The target is a bacterial NFACT RNA-binding domain-containing protein, possibly just one domain of it: MMPEVFEYVLPGDWIVLAGKTDADNDRLSLKIAKSDDWWFHVRGMPGSHVILRAKKGVEPDRETLKRAAAIAAYHSKARNGGVVAVSCTQARYVSKPPGAKPGTVSIRKEIVLKVHPGIEER

The binder we start from is a nanobody, numbered sequentially along its chain: QVQLVETGGGLVQPGGSLKLSCAASGSTSSISTMGWYRQAPGKQRELVATMSVTGLIVSEDSVKGRFTISRDNAKNTVYLQMNSLKPEDTAVYYCNAEDGDDPDLQYWGQGTQVTVSS

Here is the predicted structure of the unmutated complex.
């Protein structure tokens, strides 16, 4: 069953997916995302789970990671705010704790990116 | 304007358990993520575990399976259940709270000592 997502294409043809509901977020993060994909979520508040699809043999640069983080901030309670802290890790470090509610996960190897909410494709 | 008070530290033998608590008071309406950091003598402060208001957990590998973070949002209180304690867990444990509106604003407790020794 495919989750409902927003899809964005960033410079360099990077694909970003953002979940629409708590159930979509779980499926995106735990079933659809591949181990090397990058995962994003605003720190400490409600928001979409966002996946930046990995490319074989290519690492995203920091600007690409920040643009994906900005999309996560856009799909969050902080959409209309200033600078927002966004959690970033690889999907292999995202797991579902036993009994956790839909949309709630545990992560490891967190990197925090500070970004303005927004969508800048191309 | 936010005060954090840790309790529950102490001296325990290897293999023992402790439960830390941290209650926030003051202007708490903007608090988002709360959690625990620790600092052993001569080392830098390191993350142990944090939990957001919606239950998102960030944790370190070294405590996985032994420490459990939990939170009571109504009481603005975060807990750390520490099981199977080892001498290397000896440290001052600091409560931390992050502001949800200002990503540069954090609050820290004064810390509680945990000593694991035979």
């Amino acid at each position: 069953m495919m989750p409902e997502v927003f899809e964005y294409v960033l410079p360099g043809d990077w694909i970003v997916l953002a979940g629409k509901t708590d159930a979509d977020n779980d499926r995106l993060s735990l079933k659809i995302a591949k181990s090397d994909d990058w995962w994003f979520h605003v720190r400490g508040m409600p928001g979409s789970h966002v996946i930046l699809r990995a490319k074989k043999g290519v690492e995203p640069d920091r600007e690409t990671l920040k643009r994906a983080a900005a999309i996560a901030a856009y799909h969050s309670k902080a959409r209309n705010g200033g600078v927002v802290a966004v959690s970033c890790t690889q999907a292999r470090y995202v797991s579902k704790p036993p009994g956790a509610k839909p949309g709630t996960v545990s992560i490891r190897k967190e990197i925090v990116l500070k970004v303005h909410p927004g969508i800048e494709e191309r | 304007q936010v005060q954090l008070v840790e309790t529950g530290g102490g001296l325990v033998q290897p293999g023992g358990s402790l439960k830390l608590s941290c209650a926030a008071s003051g202007s708490t309406s903007s608090i988002s993520t709360m959690g625990w950091y620790r600092q052993a003598p001569g080392k830098q402060r390191e993350l142990v575990a944090t939990m957001s208001v919606t239950g998102l957990i960030v944790s370190e590998d070294s405590v996985k399976g032994r420490f459990t973070i939990s939170r009571d949002n109504a009481k603005n209180t975060v807990y750390l259940q520490m099981n199977s304690l080892k001498p290397e867990d000896t440290a001052v444990y600091y409560c931390n709270a992050e502001d949800g509106d200002d990503p540069d604003l954090q609050y820290w407790g004064q810390g509680t000592q945990v000593t694991v020794s035979s």

The site is a mix of strands and loops. The nanobody's CDR2 does much of the touching: Ile57 and Ser59 pair their backbone with the target's Val105 and Ile107, Leu56 rests on the target's Trp39 and Val105, and Thr54 meets the target's Pro46. Around this, the binder's Asp61, Glu98 and Asp104 form salt bridges with the target's arginines and lysines.

Every structure and outcome here comes from computation, and no affinity has been measured. We compare each variant with the best design so far, which we call the template. Mutations are always in the binder.

Carrying Asp104→Phe, the binder is predicted to bind less well than the template. Asp104, in CDR3, forms a salt bridge with the target's Lys114, which an uncharged ring cannot do. The variant has no reliable docked structure, but the lost charge pair is a reasonable explanation.

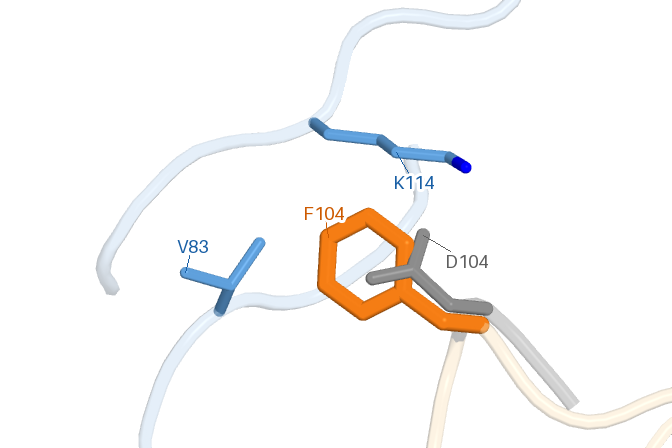
Asp104→Phe beside the target's Val83 and Lys114, with the old side chain in gray, the new one in orange and target residues in blue. The close-ups each come from a single predicted structure, whose polar contacts are dashed; the text follows the consensus of the predictions, so the two can differ.

Next, Gly55→Thr with Leu56→Val sharply weakens predicted affinity. In the template, Gly55 grazes the target's Thr104 and Val105, while Leu56 lies against Trp39 and Val105. The variant cannot be placed with confidence. Valine may be too short for this hydrophobic patch, or threonine may strain a backbone that suits glycine.

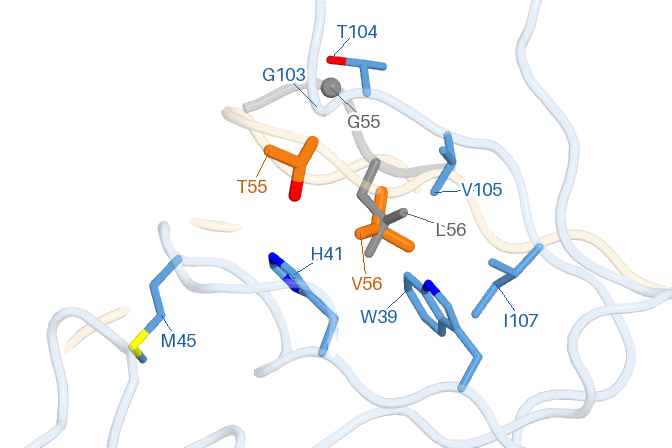
Leu56→Val and Gly55→Thr near the target's Trp39, Thr104 and Val105.

After Thr54→Tyr and Glu98→Arg, the binder shows a large predicted loss in affinity. Thr54 had touched the target's Pro46 and hydrogen-bonded through the backbone to Thr104, and Glu98 had paired with the target's Arg43. No dependable complex emerges. Putting a positive charge where an acid faced arginine is the natural suspect, though this pair alone cannot settle it.

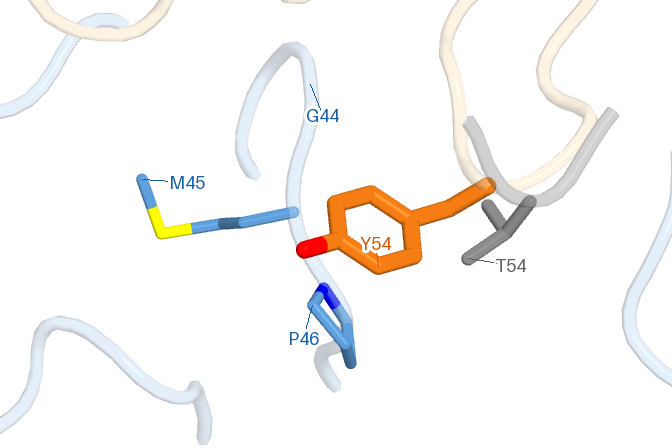
Thr54→Tyr next to the target's Gly44, Met45 and Pro46.

Thr54→His with Gly55→Glu is a loss for predicted binding. These CDR2 neighbors sit by the target's Pro46, Thr104 and Val105, and the variant's position on the target is uncertain. A charged side chain may be awkward where glycine had none, but the histidine could equally be responsible.

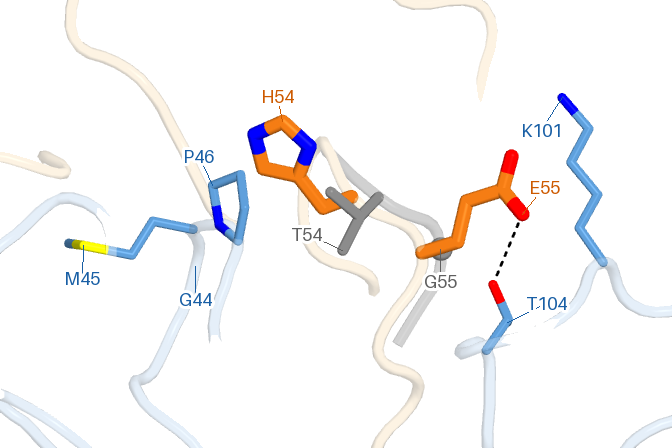
Thr54→His and Gly55→Glu near the target's Pro46, Lys101 and Thr104.

Now take Gly55→Asn with Pro103→Tyr: this variant is expected to bind about as well as the template. Asn55 skims the target as lightly as glycine did. In CDR3, Pro103 hardly reached the target's Val83, Ala85 and Lys114, whereas tyrosine settles against Arg43, Ala85 and Val112. The binder's Thr54 picks up the target's Met45 but loses its hydrogen bond to Thr104, so gains and losses may cancel. We keep the template.

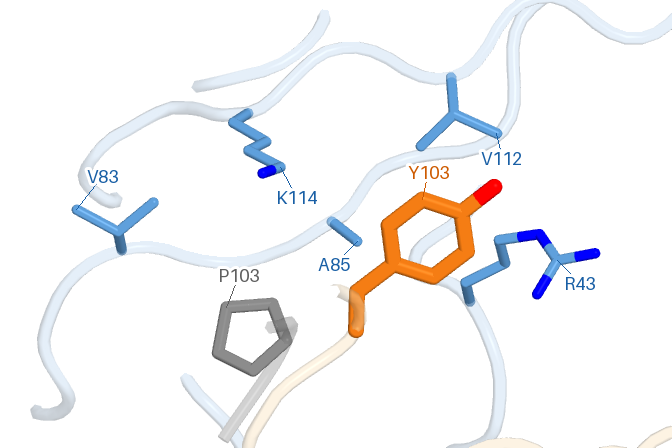
Pro103→Tyr among the target's Arg43, Ala85 and Val112.

The computed verdict on Thr50→Trp with Ile57→Phe is much worse binding. Thr50 only brushes the target's Arg43, while Ile57 makes backbone hydrogen bonds with Val105 and Ile107 and leans on Ser106. No trustworthy structure results. The large rings may crowd the interface, and isoleucine's preference for an extended backbone may be missed.

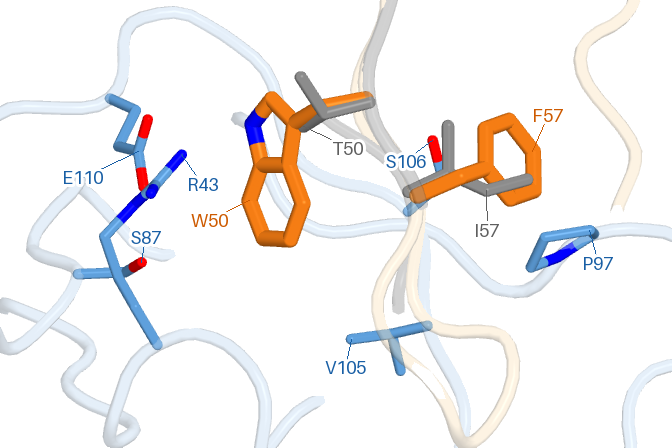
Ile57→Phe and Thr50→Trp, laid onto the template's pose, near the target's Arg43, Val105 and Ser106.

With Ser32→Ala and Leu56→Phe, the binder improves on the template in predicted binding. Ala32, in CDR1, touches the target's Gly44 just as serine did. Phe56 keeps leucine's contacts with the target's Trp39 and Val105 and adds His41. A flat ring plausibly fills this partly aromatic patch better, although we cannot yet divide the credit. Both mutations enter the template.

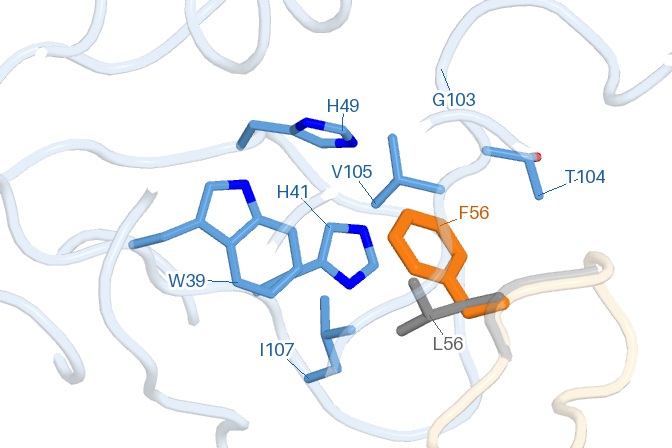
Leu56→Phe against the target's Trp39, His41 and Val105.

Thr54→Tyr, now on its own, improves predicted affinity. Threonine lay against the target's Pro46; tyrosine spreads across Gly44, Met45 and Pro46 and keeps the backbone hydrogen bond to Thr104. The binder's Ser52 loses touch with Gly44, but the ring's broad cover of this loop seems to outweigh that. Tyr54 is carried forward. This also points to Glu98→Arg as the trouble in the earlier pair, with the caveat that the template was different then.

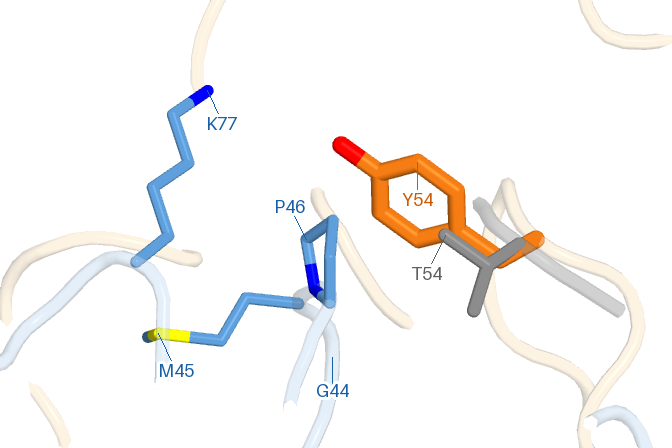
Thr54→Tyr alongside the target's Gly44, Met45 and Pro46.

After Ala32→Gly and Phe56→Trp, predicted affinity falls far below the template's. Ala32 had rested on the target's Gly44, and Phe56 on Trp39, His41, Thr104 and Val105. The variant finds no convincing placement. Tryptophan may overfill the space, while glycine removes a methyl group and may loosen CDR1.

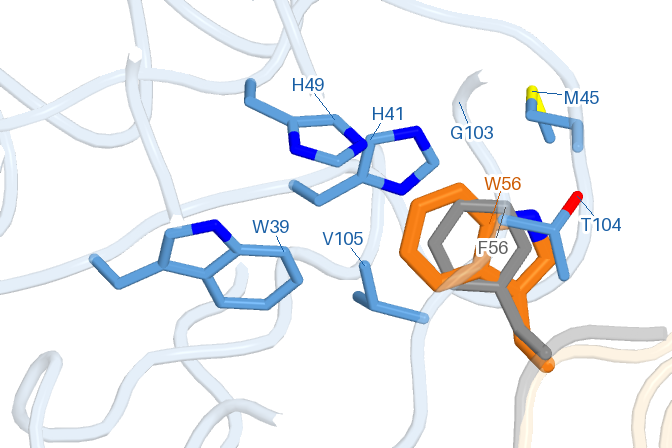
Phe56→Trp near the target's Trp39, His41 and Val105.

Tyr54→Asp with Pro103→Phe is a heavy loss for modelled binding. Asp54 retains only the target's Pro46, giving up Gly44, Met45 and the hydrogen bond to Thr104. Phe103 does rest on the target's Ala85 and Lys114, which proline scarcely touched. The likelier cause is that a short, charged side chain cannot replace the ring across that loop.

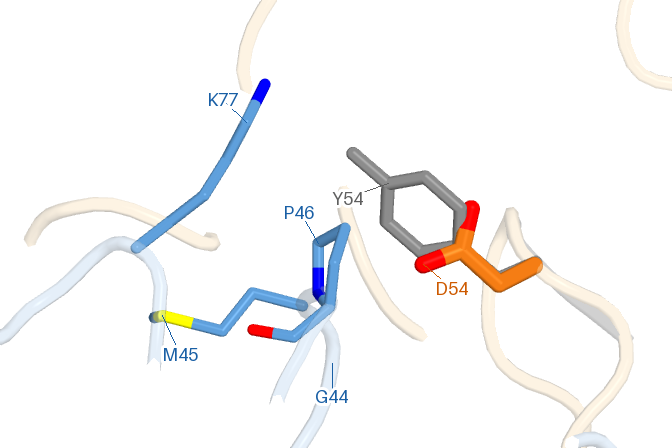
Tyr54→Asp beside the target's Gly44, Met45 and Pro46.

Here is Tyr54→Arg with Phe56→Leu: it is predicted to bind far worse. The nanobody docks in a different way altogether. Arg54 now hydrogen-bonds to the backbone of the target's Ser29, Ala33 and Lys96, and Leu56 lies on Asp26, Arg27 and Leu30. Without the two rings, the original site apparently loses its hold, and the new contacts do not compensate.

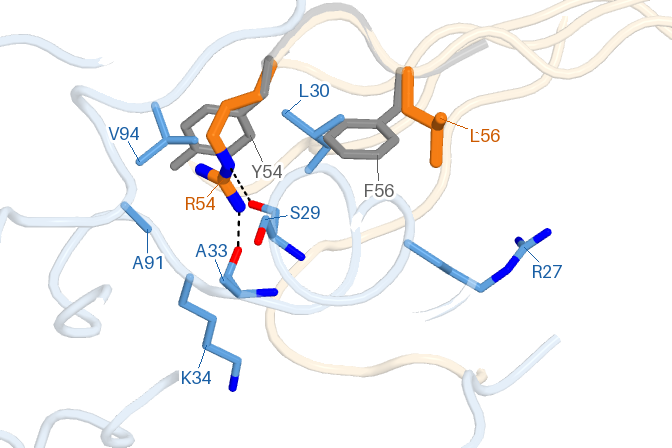
Tyr54→Arg and Phe56→Leu near the target's Arg27, Ser29, Leu30 and Ala33, with the template laid onto the new pose.

For Phe56→Leu alone, the verdict is greatly worsened binding in the prediction. Leucine keeps the target's Val105 but lets go of Trp39, His41 and Thr104, and the binder's Tyr54 loses its backbone hydrogen bond as well. This isolates the value of Phe56 in this template, and suggests that its ring also helps seat the surrounding loop.

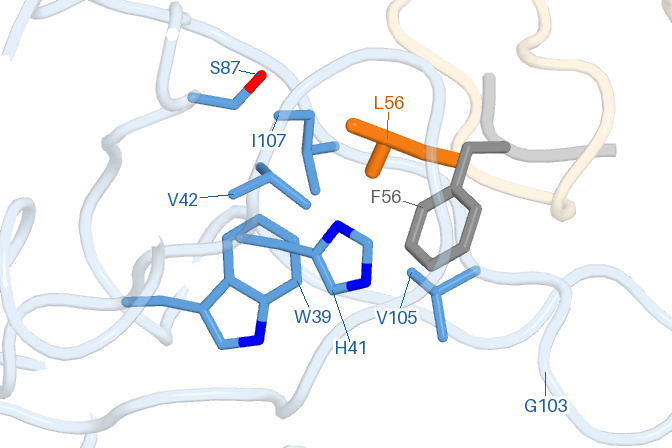
Phe56→Leu near the target's Trp39, His41 and Val105.

Carrying Ser59→Val, the binder is essentially unchanged in predicted binding. The backbone pairing with the target's Ile107 survives, as we might expect of a bond that needs no side chain. Valine adds contact with the target's Arg108, and the binder's Pro103 comes to rest on Val83, but neither brings a clear benefit. The template keeps serine.

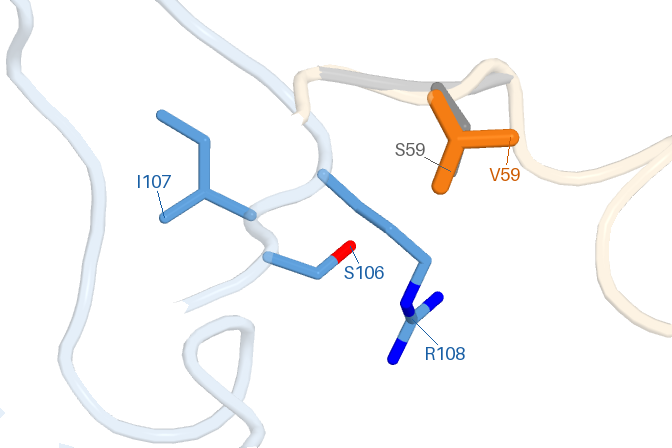
Ser59→Val beside the target's Ser106, Ile107 and Arg108.

Thr33→Ile raises predicted affinity. Threonine, in CDR1, only just reached the target's Arg43 and Gly44, and isoleucine sits firmly against both. Arginine has a hydrocarbon stem and glycine leaves its backbone exposed, so a longer nonpolar side chain plausibly closes a gap here. Ile33 joins the template.

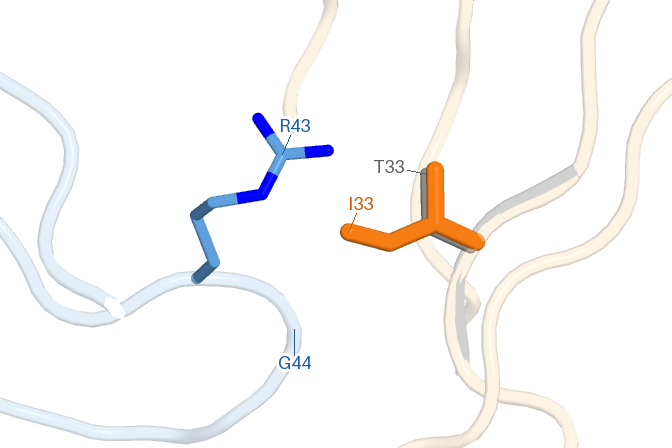
Thr33→Ile next to the target's Arg43 and Gly44.

After Pro103→Phe and Asp104→Glu, predicted affinity is level with the template's. Phe103 covers the target's Val83, Val84, Ala85 and Lys114, well beyond proline's light touch, and Glu104 preserves the salt bridge to Lys114. The contacts do not explain why the extra packing earns nothing. Neither mutation is kept, but tolerance of Phe103 here adds to the case against Asp54 earlier.

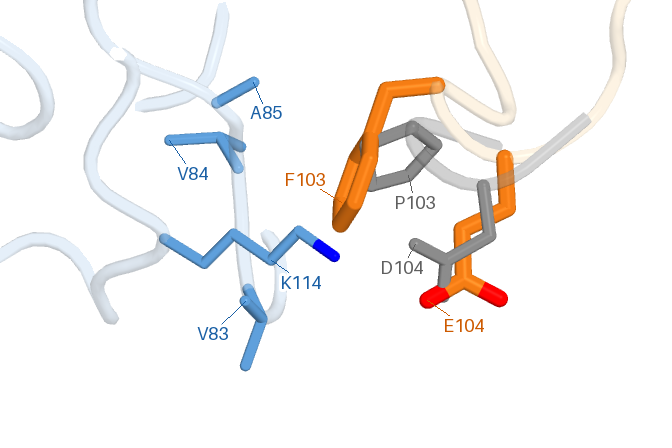
Pro103→Phe and Asp104→Glu by the target's Val83, Val84, Ala85 and Lys114.

Ser59→Val, tried with Ile33 now in place, is neutral for predicted binding. Again it holds the backbone pairing with the target's Ile107 and adds a contact with Arg108, and again the template stays as it is.

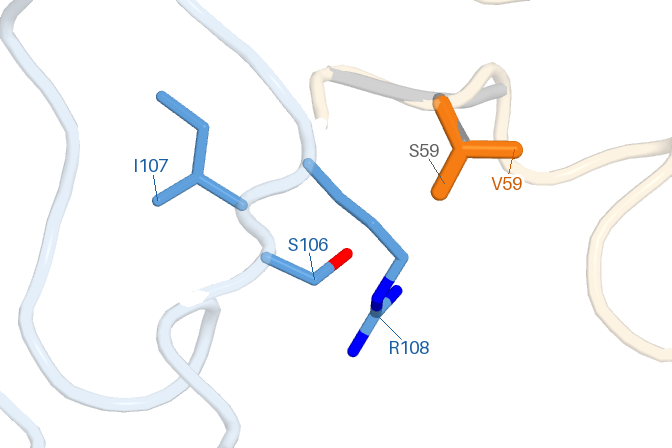
Ser59→Val near the target's Ile107 and Arg108.

Now combine Ser59→Val with Pro103→Ile: this variant is expected to bind better. Val59 makes the same contacts as before, and Ile103 turns proline's glancing approach into packing against the target's Val83 and Lys114. Since valine alone was neutral on this template, isoleucine seems to make the difference, by itself or together with valine. Its compact, branched shape may fit better than the rings tried here. Both mutations are carried forward.

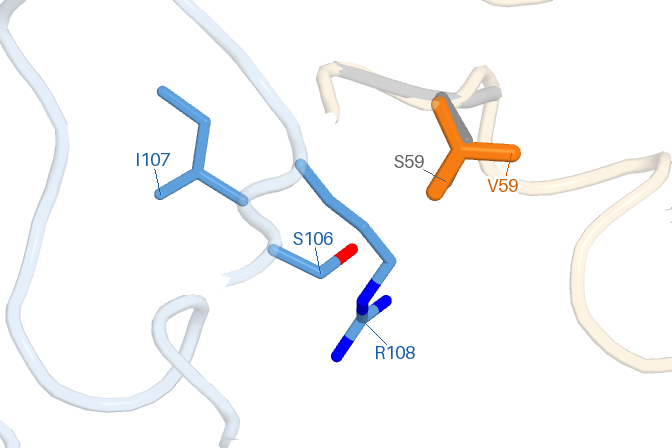
Ser59→Val alongside the target's Ser106, Ile107 and Arg108.

The verdict on Ile33→Ser with Phe56→Leu is a steep drop in computed binding. Ser33 no longer holds the target's Arg43 and Gly44. Leu56 touches the target's Trp39 and Ile107 but abandons His41 and the stretch from Gly103 to Val105. The binder's Gly55 gains a backbone hydrogen bond to Val105, while Tyr54 loses its bond to Thr104 and Val59 slips off Arg108. Both smaller side chains probably contribute, in keeping with the single mutations at these positions.

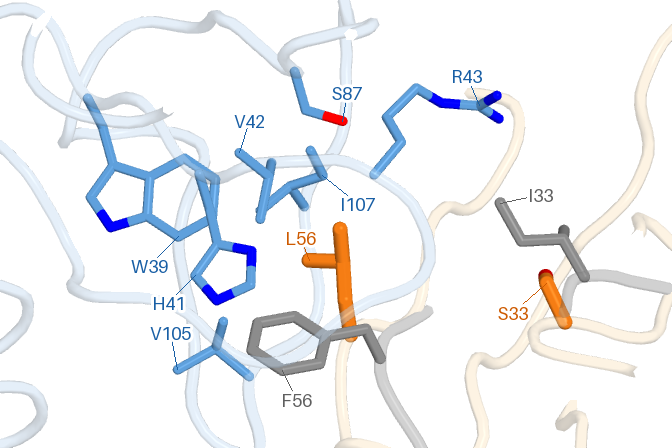
Phe56→Leu and Ile33→Ser near the target's Trp39, His41, Arg43 and Ile107.

The best design overall therefore carries Ser32→Ala, Thr33→Ile, Thr54→Tyr, Leu56→Phe, Ser59→Val and Pro103→Ile. It is predicted to bind far better than the starting nanobody, with a confidently modelled interface: QVQLVETGGGLVQPGGSLKLSCAASGSTSSIAIMGWYRQAPGKQRELVATMSVYGFIVVEDSVKGRFTISRDNAKNTVYLQMNSLKPEDTAVYYCNAEDGDDIDLQYWGQGTQVTVSS

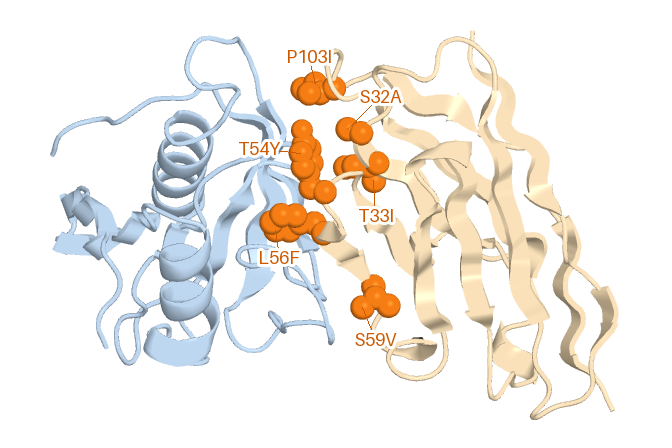
The final complex, with the target in pale blue, the binder in pale orange and the side chains that differ from the start as orange spheres.

So what does this target want? The predictions favor a CDR2 whose backbone, at positions 57 and 59, pairs with the target's Val105 and Ile107, supported by two aromatic side chains: phenylalanine at 56 against the target's Trp39, His41 and Val105, and tyrosine at 54 across its Gly44 to Pro46 loop. They favor isoleucine at 33 against the target's Arg43 and Gly44 and, at least alongside Val59, isoleucine at 103 against Val83 and Lys114. Acids belong opposite the target's positive charges: at 104 facing Lys114, where glutamate also appears acceptable, and probably at 98 facing Arg43. Asp61 pairs with the target's Arg108 and Lys109, though it is never varied.

The predictions argue most directly against returning to leucine at 56 or replacing the acid at 104 with phenylalanine. On the weaker evidence of paired mutations, they also disfavor valine or tryptophan at 56, charged residues at 54, a charge reversal at 98, trimming the side chains at 32 and 33, and large rings at 50 and 57. Extra contact does not always pay, as positions 59 and 103 show, so the predictions favor side chains sized to each patch that leave the backbone pairing and salt bridges intact.